Q: The target is a DUF3969 family protein from Deinococcus: MLTVLHLGSAILLNLHISVHPEDMAQLGKVLLFQLLGVLDAVEQGLVSTTEAERYCLNPFRNRKFAELGIRTDVLEIFERSGFLDDAQRLGTTSFSSSCTLLREAIGQGLRARAATHPVAHLNFQLEERHEPQP

The starting minibinder is: MSERLSEEERERRFAALLPFLAPYLKQKFPEFLEHFEKLIEEMKKEGVSDEEIEKEAIEAFEHLAEKAKFYFDLLKEHFEEEEEERRRR

The two are predicted to dock like this:
């Protein structure tokens, strides 16, 4: 059974990612790679925490991950990342410590998946999104 | 009427998504309070006036209200996307 993850928000475009069921650990590893990159971007000020939450770090994306069968440790790491905006509002110490703890959690998740090689088995399909047809 | 029943069913499907916000709200508030208390303690040690501390407290809790609205609006956006996909099938 192929698992399809919708990462849509682009006008007239859908991105489909297909993963074999036995490769679900690979998808978890790819998601942790994404989160690490988002964290770096947020720490460098390249994106705001609000933008990161809107597109990557929100509970509804996590709901879809849970429905797909993503392991609980990955889901919990993403839930923790949703606090970054609040930590930032509460000061530099809060933000810095939250980023450090999150980076440590991501690292533990990646180390647990060290033998997983996700890139070779992921398929990306770009599908043009059409307006409703008559 | 059929359209009224269809609208009531749509509202029920939206309401079914609200529990997915509960874990984030339940976990977020205690953690926010912990960090907020540390911030207040630091401000008192630095000699920040009570008036400025009160202002900071009000703004911090206004942030929480704005975040709850942000999550609710985001839920509405995701629901509308799911409803559009449902119609296309």
């Amino acid at each position: 059974m192929l698992t399809v993850l919708h990462l849509g928000s682009a006008i007239l475009l859908n991105l489909h990612i297909s993963v074999h069921p036995e490769d679900m650990a690979q998808l978890g590893k790819v998601l942790l790679f994404q989160l690490l990159g988002v964290l770096d971007a947020v720490e460098q000020g390249l994106v705001s925490t609000t933008e990161a939450e809107r597109y990557c770090l929100n509970p509804f994306r996590n709901r879809k991950f849970a429905e797909l069968g993503i392991r609980t440790d990955v889901l919990e790491i993403f839930e923790r990342s949703g606090f970054l905006d609040d930590a930032q509002r509460l000061g530099t110490t809060s933000f810095s410590s939250s980023c450090t703890l999150l980076r440590e959690a991501i690292g533990q998740g990646l180390r647990a998946r060290a033998a997983t090689h996700p890139v070779a088995h992921l398929n990306f399909q770009l599908e043009e999104r059409h307006e409703p047809q008559p | 009427m059929s359209e009224r029943l269809s609208e009531e069913e749509r509202e029920r499907r939206f309401a079914a998504l609200l529990p997915f916000l509960a874990p984030y709200l339940k976990q977020k508030f205690p953690e926010f309070l912990e960090h907020f208390e540390k911030l207040i303690e630091e401000m008192k040690k630095e000699g920040v006036s009570d008036e400025e501390i009160e202002k900071e407290a009000i703004e911090a809790f206004e942030h929480l209200a704005e975040k709850a609205k942000f999550y609710f609006d985001l839920l509405k956006e995701h629901f509308e996307e799911e409803e559009e996909e449902r119609r296309r099938r």

A: Every structure and outcome here comes from computational prediction, with nothing measured in an experiment.

Q: What happens with L74K, L75V and R88L in the binder's second helix?

A: They are expected to reduce affinity greatly. In the parent, L74 rests against target R54, N58 and F60, L75 also meets F60, and R88 sits near the like-charged target R129. The candidate has no reliable bound structure. Losing hydrophobic cover around F60 may outweigh any relief of charge repulsion.

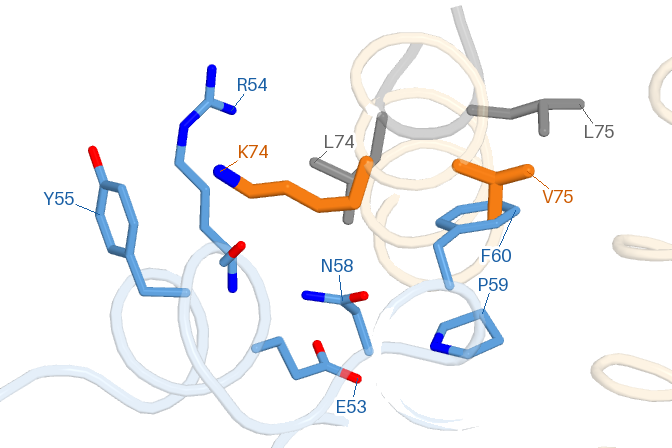
L74K and L75V are overlaid on the parent's pose, with old side chains gray, new ones orange and target residues, including R54, N58 and F60, blue. Throughout, dashed lines are the polar contacts of just the one model drawn; only those that persist from model to model count as bonds in the text.

Q: What about Y24H and K28R in the first helix?

A: Predicted affinity stays about the same. H24 keeps the contact with target P59 and adds a hydrogen bond to E79. R28 retains lysine's bonds to target D86 and the G82 backbone, adding a salt bridge to E53 and packing against G82 and F83. The extra contacts bring no clear benefit, so the parent stays.

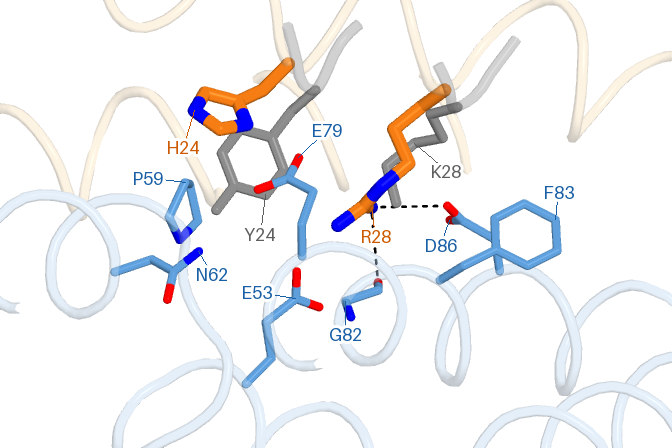
Y24H and K28R are shown with target E53, P59, E79, G82 and D86.

Q: And L21A with F29I, in the same helix?

A: This pair is expected to reduce affinity. L21 lies against target F60, which the shorter alanine hardly reaches, and binder H35 loses its hydrogen bond to target S94. Position 29 has no consistent target contact before or after, so any effect there is probably indirect.

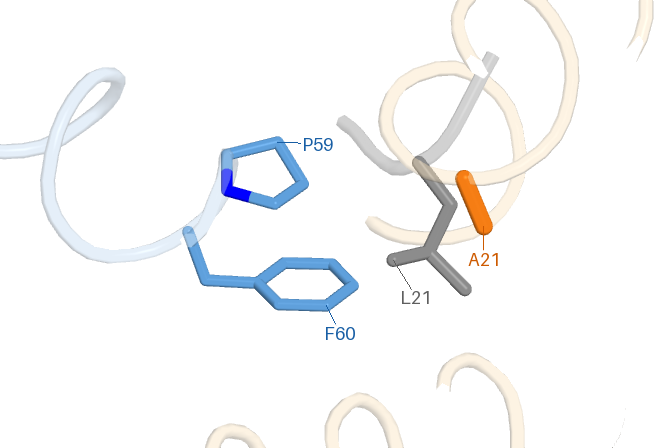
L21A appears beside target P59 and F60.

Q: How do A60Y and K67R fare in the second helix?

A: A large reduction in affinity is expected. The parent's K67 forms salt bridges with target E53 and D85, while A60 just grazes target R89 and L90. The candidate cannot be placed confidently. Tyrosine may crowd the interface, or arginine may fit the acidic pair poorly.

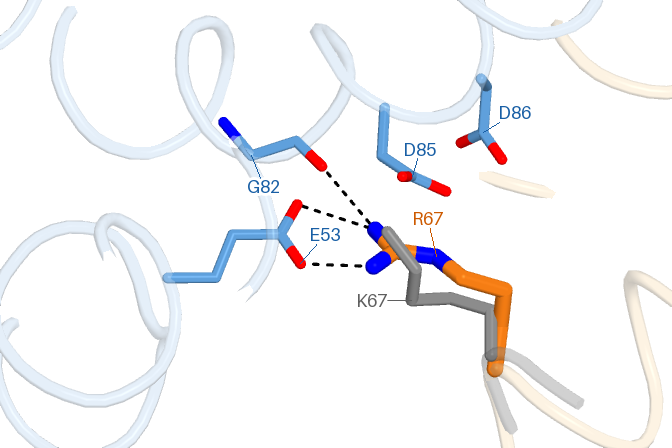
K67R is shown with target E53, D85 and D86.

Q: What do Q27K and E31L do in the first helix?

A: They are expected to enhance affinity, and this candidate becomes the parent. Q27 scarcely reaches target E79, whereas K27 forms a salt bridge with it. L31 keeps the contact with target F83, plausibly suiting that aromatic ring better than charged glutamate does. Binder K28 also gains a salt bridge to target E53, although binder L21 loses its packing on F60.

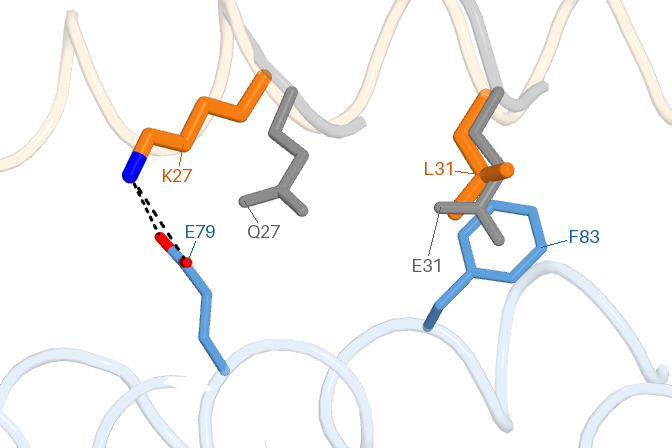
Q27K and E31L appear with target E79 and F83.

Q: What follows from E77Q and E82D in the second helix?

A: Expected affinity is essentially unchanged, so neither is kept. Neutral Q77 gives up the salt bridge to target R54, while D82 keeps the one to target R63 and adds K64. The loss and gain may cancel.

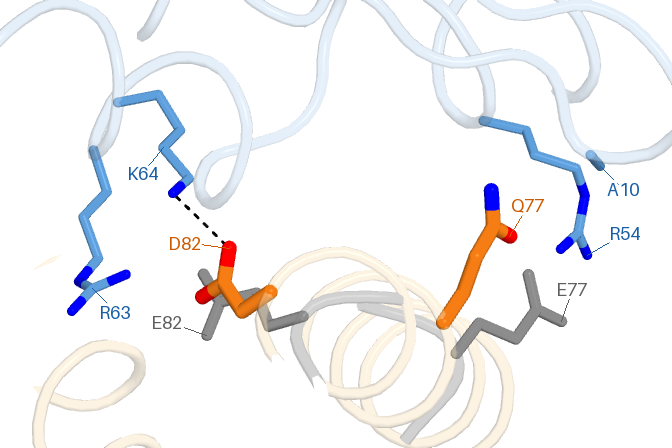
E77Q and E82D are drawn with target R54, R63 and K64.

Q: Suppose the first helix takes L31I and E42H?

A: That is expected to reduce affinity sharply. I31 still meets target F83, while H42 loses glutamate's faint contact with target T93. Binder H35 and F36 lose their packing against target F83 and L90, respectively. Isoleucine branches close to the backbone and may shift this stretch of helix, though its effect is not isolated.

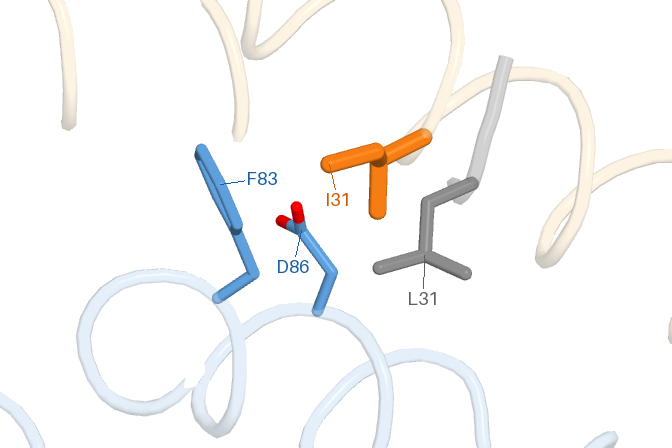
L31I is shown beside target F83 and D86.

Q: How about L17W in the first helix, with A60G and H78I in the second?

A: Together they are expected to enhance affinity, and all three carry forward. L17 only brushes target R63, but the broad tryptophan ring lies against both F60 and R63. I78 keeps target F60 while giving up histidine's contacts with R63 and K64, and G60 makes little contact. Binder L21 also regains F60, so better hydrophobic enclosure of that ring is a plausible explanation.

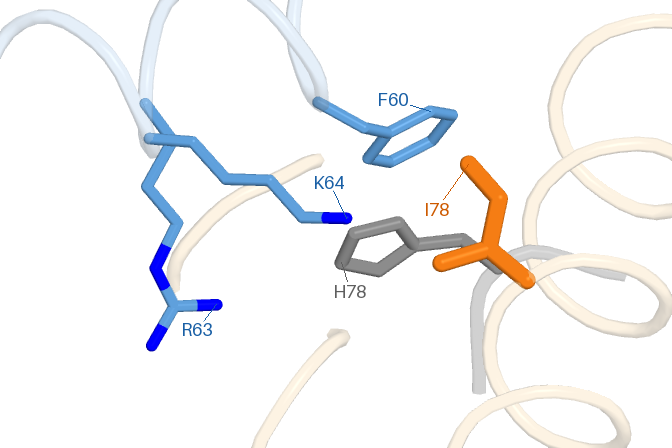
H78I appears with target F60, R63 and K64.

Q: What comes of F32Q and F70P, one in each helix?

A: Affinity is expected to fall steeply. The parent's F32 covers target D86, R89 and L90, and its F70 covers target T50, E53 and R54. No dependable complex emerges for the candidate. Both aromatic surfaces are gone, and proline probably disrupts the second helix too.

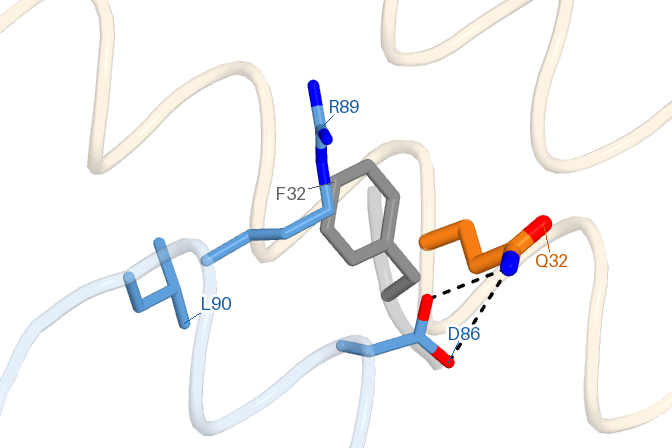
F32Q is drawn with target D86, R89 and L90.

Q: And F32Y with F70Y, at those same positions?

A: These are also expected to reduce affinity greatly. Y32 keeps target D86 and L90 but loses R89, while Y70 loses target T50 and only skims E53 and R54. Binder Y24, K27 and K28 all lose packing against target F83. At least one site may have trouble accommodating a polar hydroxyl.

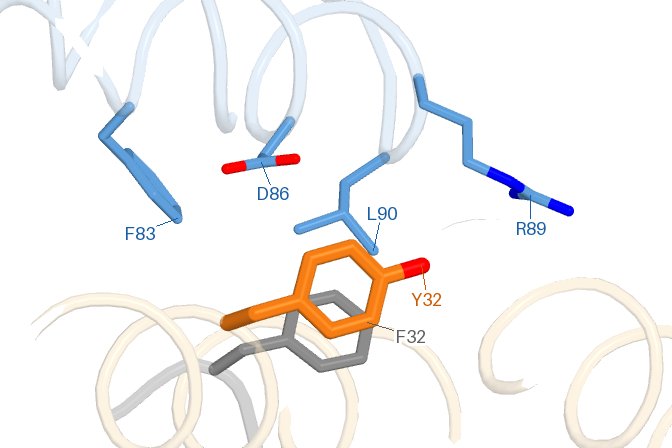
F32Y is shown among target F83, D86, R89 and L90.

Q: What is the effect of W17G in the first helix and H63A in the second?

A: The prediction is a severe loss of affinity. In the parent, W17 lies against target F60 and R63, while H63 hydrogen-bonds to target D86 and touches R89. The candidate lacks both rings and has no trustworthy pose. Glycine may also loosen the first helix.

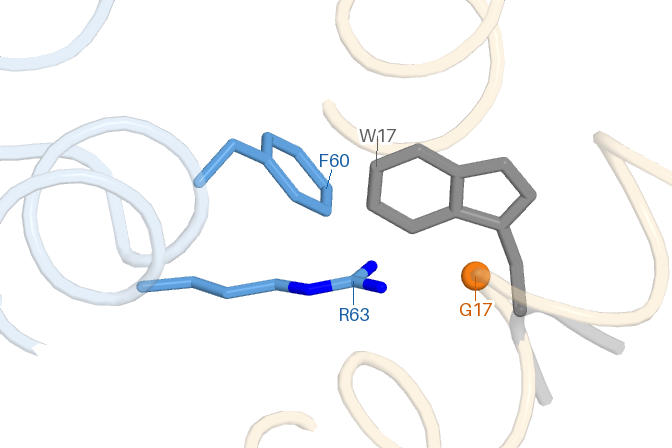
W17G appears beside target F60 and R63.

Q: How does a candidate with F20M and E77D compare?

A: It is expected to have much lower affinity than the parent. In the first helix, M20 still touches target R63, and in the second, D77 still pairs with target R54, so these contacts do not explain the drop. Binder W17, however, loses target F60 and R63, which suggests an indirect cost.

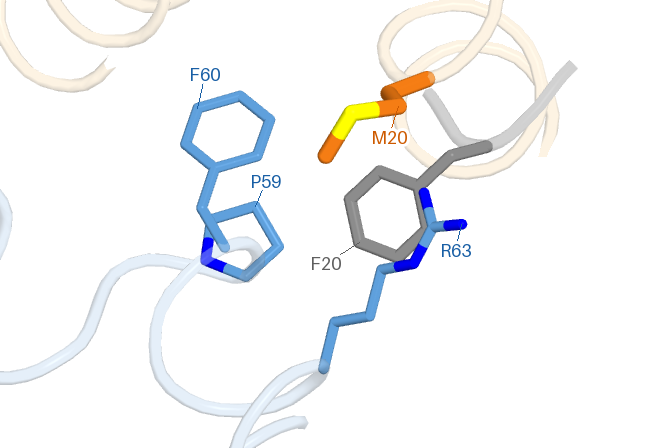
F20M is drawn with target P59, F60 and R63.

Q: What about F20V and H35N, both in the first helix?

A: This pair is expected to enhance affinity and gives the new parent. F20 packs against target R63 alone, whereas the smaller valine meets P59, F60 and R63, perhaps by settling closer to that surface. N35 touches target L90 as histidine does, and binder E84 gains contact with target P132. Neither change can be credited alone.

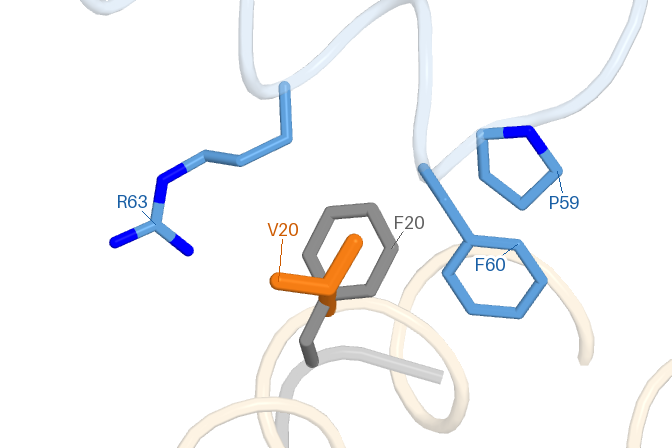
F20V is shown with target P59, F60 and R63.

Q: Where do L21A and I78A, one in each helix, lead?

A: They are expected to reduce affinity substantially. Both positions still touch target F60, although binder E84 loses target P132. Alanine probably buries less of the F60 ring, which also fits the earlier candidate containing L21A.

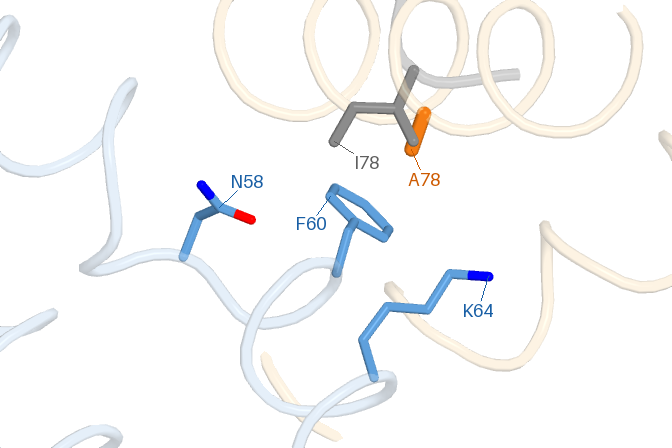
I78A appears with target N58, F60 and K64.

Q: What if the first helix carries V20I and L31R?

A: A major drop in affinity is expected. The parent's V20 fits against target P59, F60 and R63, and its L31 against target F83, but the candidate's placement is uncertain. Arginine brings charge to a hydrophobic contact and isoleucine adds bulk, so either could contribute.

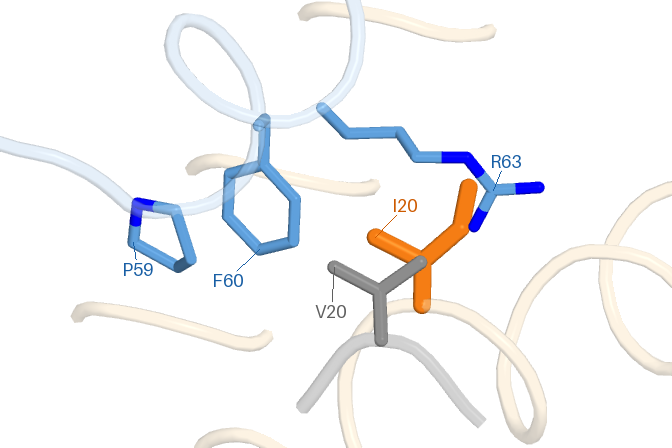
V20I is drawn beside target P59, F60 and R63.

Q: And E56Y with L74Q in the second helix?

A: These changes are expected to reduce affinity. Y56 trades a salt bridge with target R89 for a hydrogen bond to the L90 backbone. Q74 keeps target F60 but loses R54 and N58, and binder Y71 loses target P59. The new bond apparently cannot offset the lost charge pairing and packing.

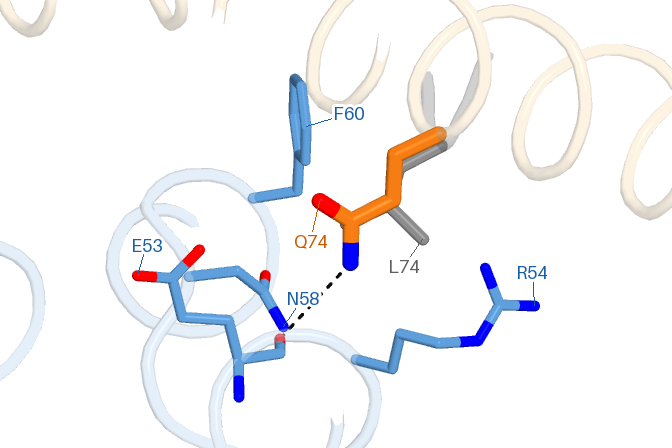
L74Q is shown with target R54, N58 and F60.

Q: What do F70K and L75Y do in that helix?

A: They are expected to reduce affinity by a wide margin. In the parent, F70 spans target T50, E53 and R54, and L75 meets target F60. The candidate yields no convincing bound arrangement. Lysine replaces a flat ring with positive charge near R54, while tyrosine may be too large beside F60.

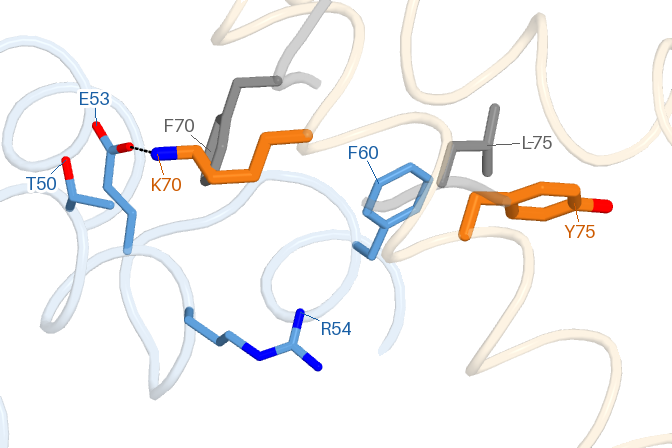
F70K and L75Y appear with target T50, E53, R54 and F60.

Q: Which design is best overall?

A: It combines Q27K, E31L, L17W, A60G, H78I, F20V and H35N, which together are expected to enhance affinity greatly over the start. Its interface is confidently predicted, and its sequence is: MSERLSEEERERRFAAWLPVLAPYLKKKFPLFLENFEKLIEEMKKEGVSDEEIEKEAIEGFEHLAEKAKFYFDLLKEIFEEEEEERRRR

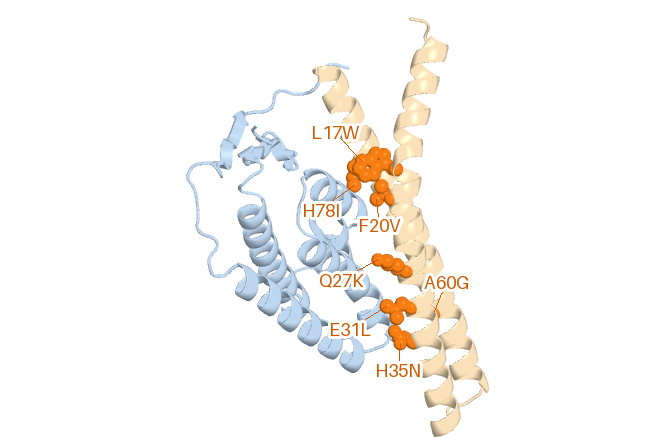
The final complex shows the target in pale blue and the binder in pale orange, with side chains that differ from the start as orange spheres.

Q: What does this target want from a binder?

A: The predictions favor hydrophobic cover around target F60, supplied by binder W17, V20, L21, L74, L75 and I78. They also favor leucine at binder position 31 against target F83, phenylalanine at 32 against target D86, R89 and L90, and phenylalanine at 70 against target T50, E53 and R54.

Complementary charges surround that packing. Binder K27, K28 and K67 serve the target's acidic E79, E53, D85 and D86, while binder E56 and E59 pair with target R89. Binder H63 and Y71 add hydrogen bonds to target D86 and E53.

The predictions disfavor trimming binder positions 17, 21, 63 or 78 to alanine or glycine, and making 31, 32, 70 or 74 more polar. Even conservative swaps deserve caution. Because every candidate combines changes, these preferences at single positions remain inferences.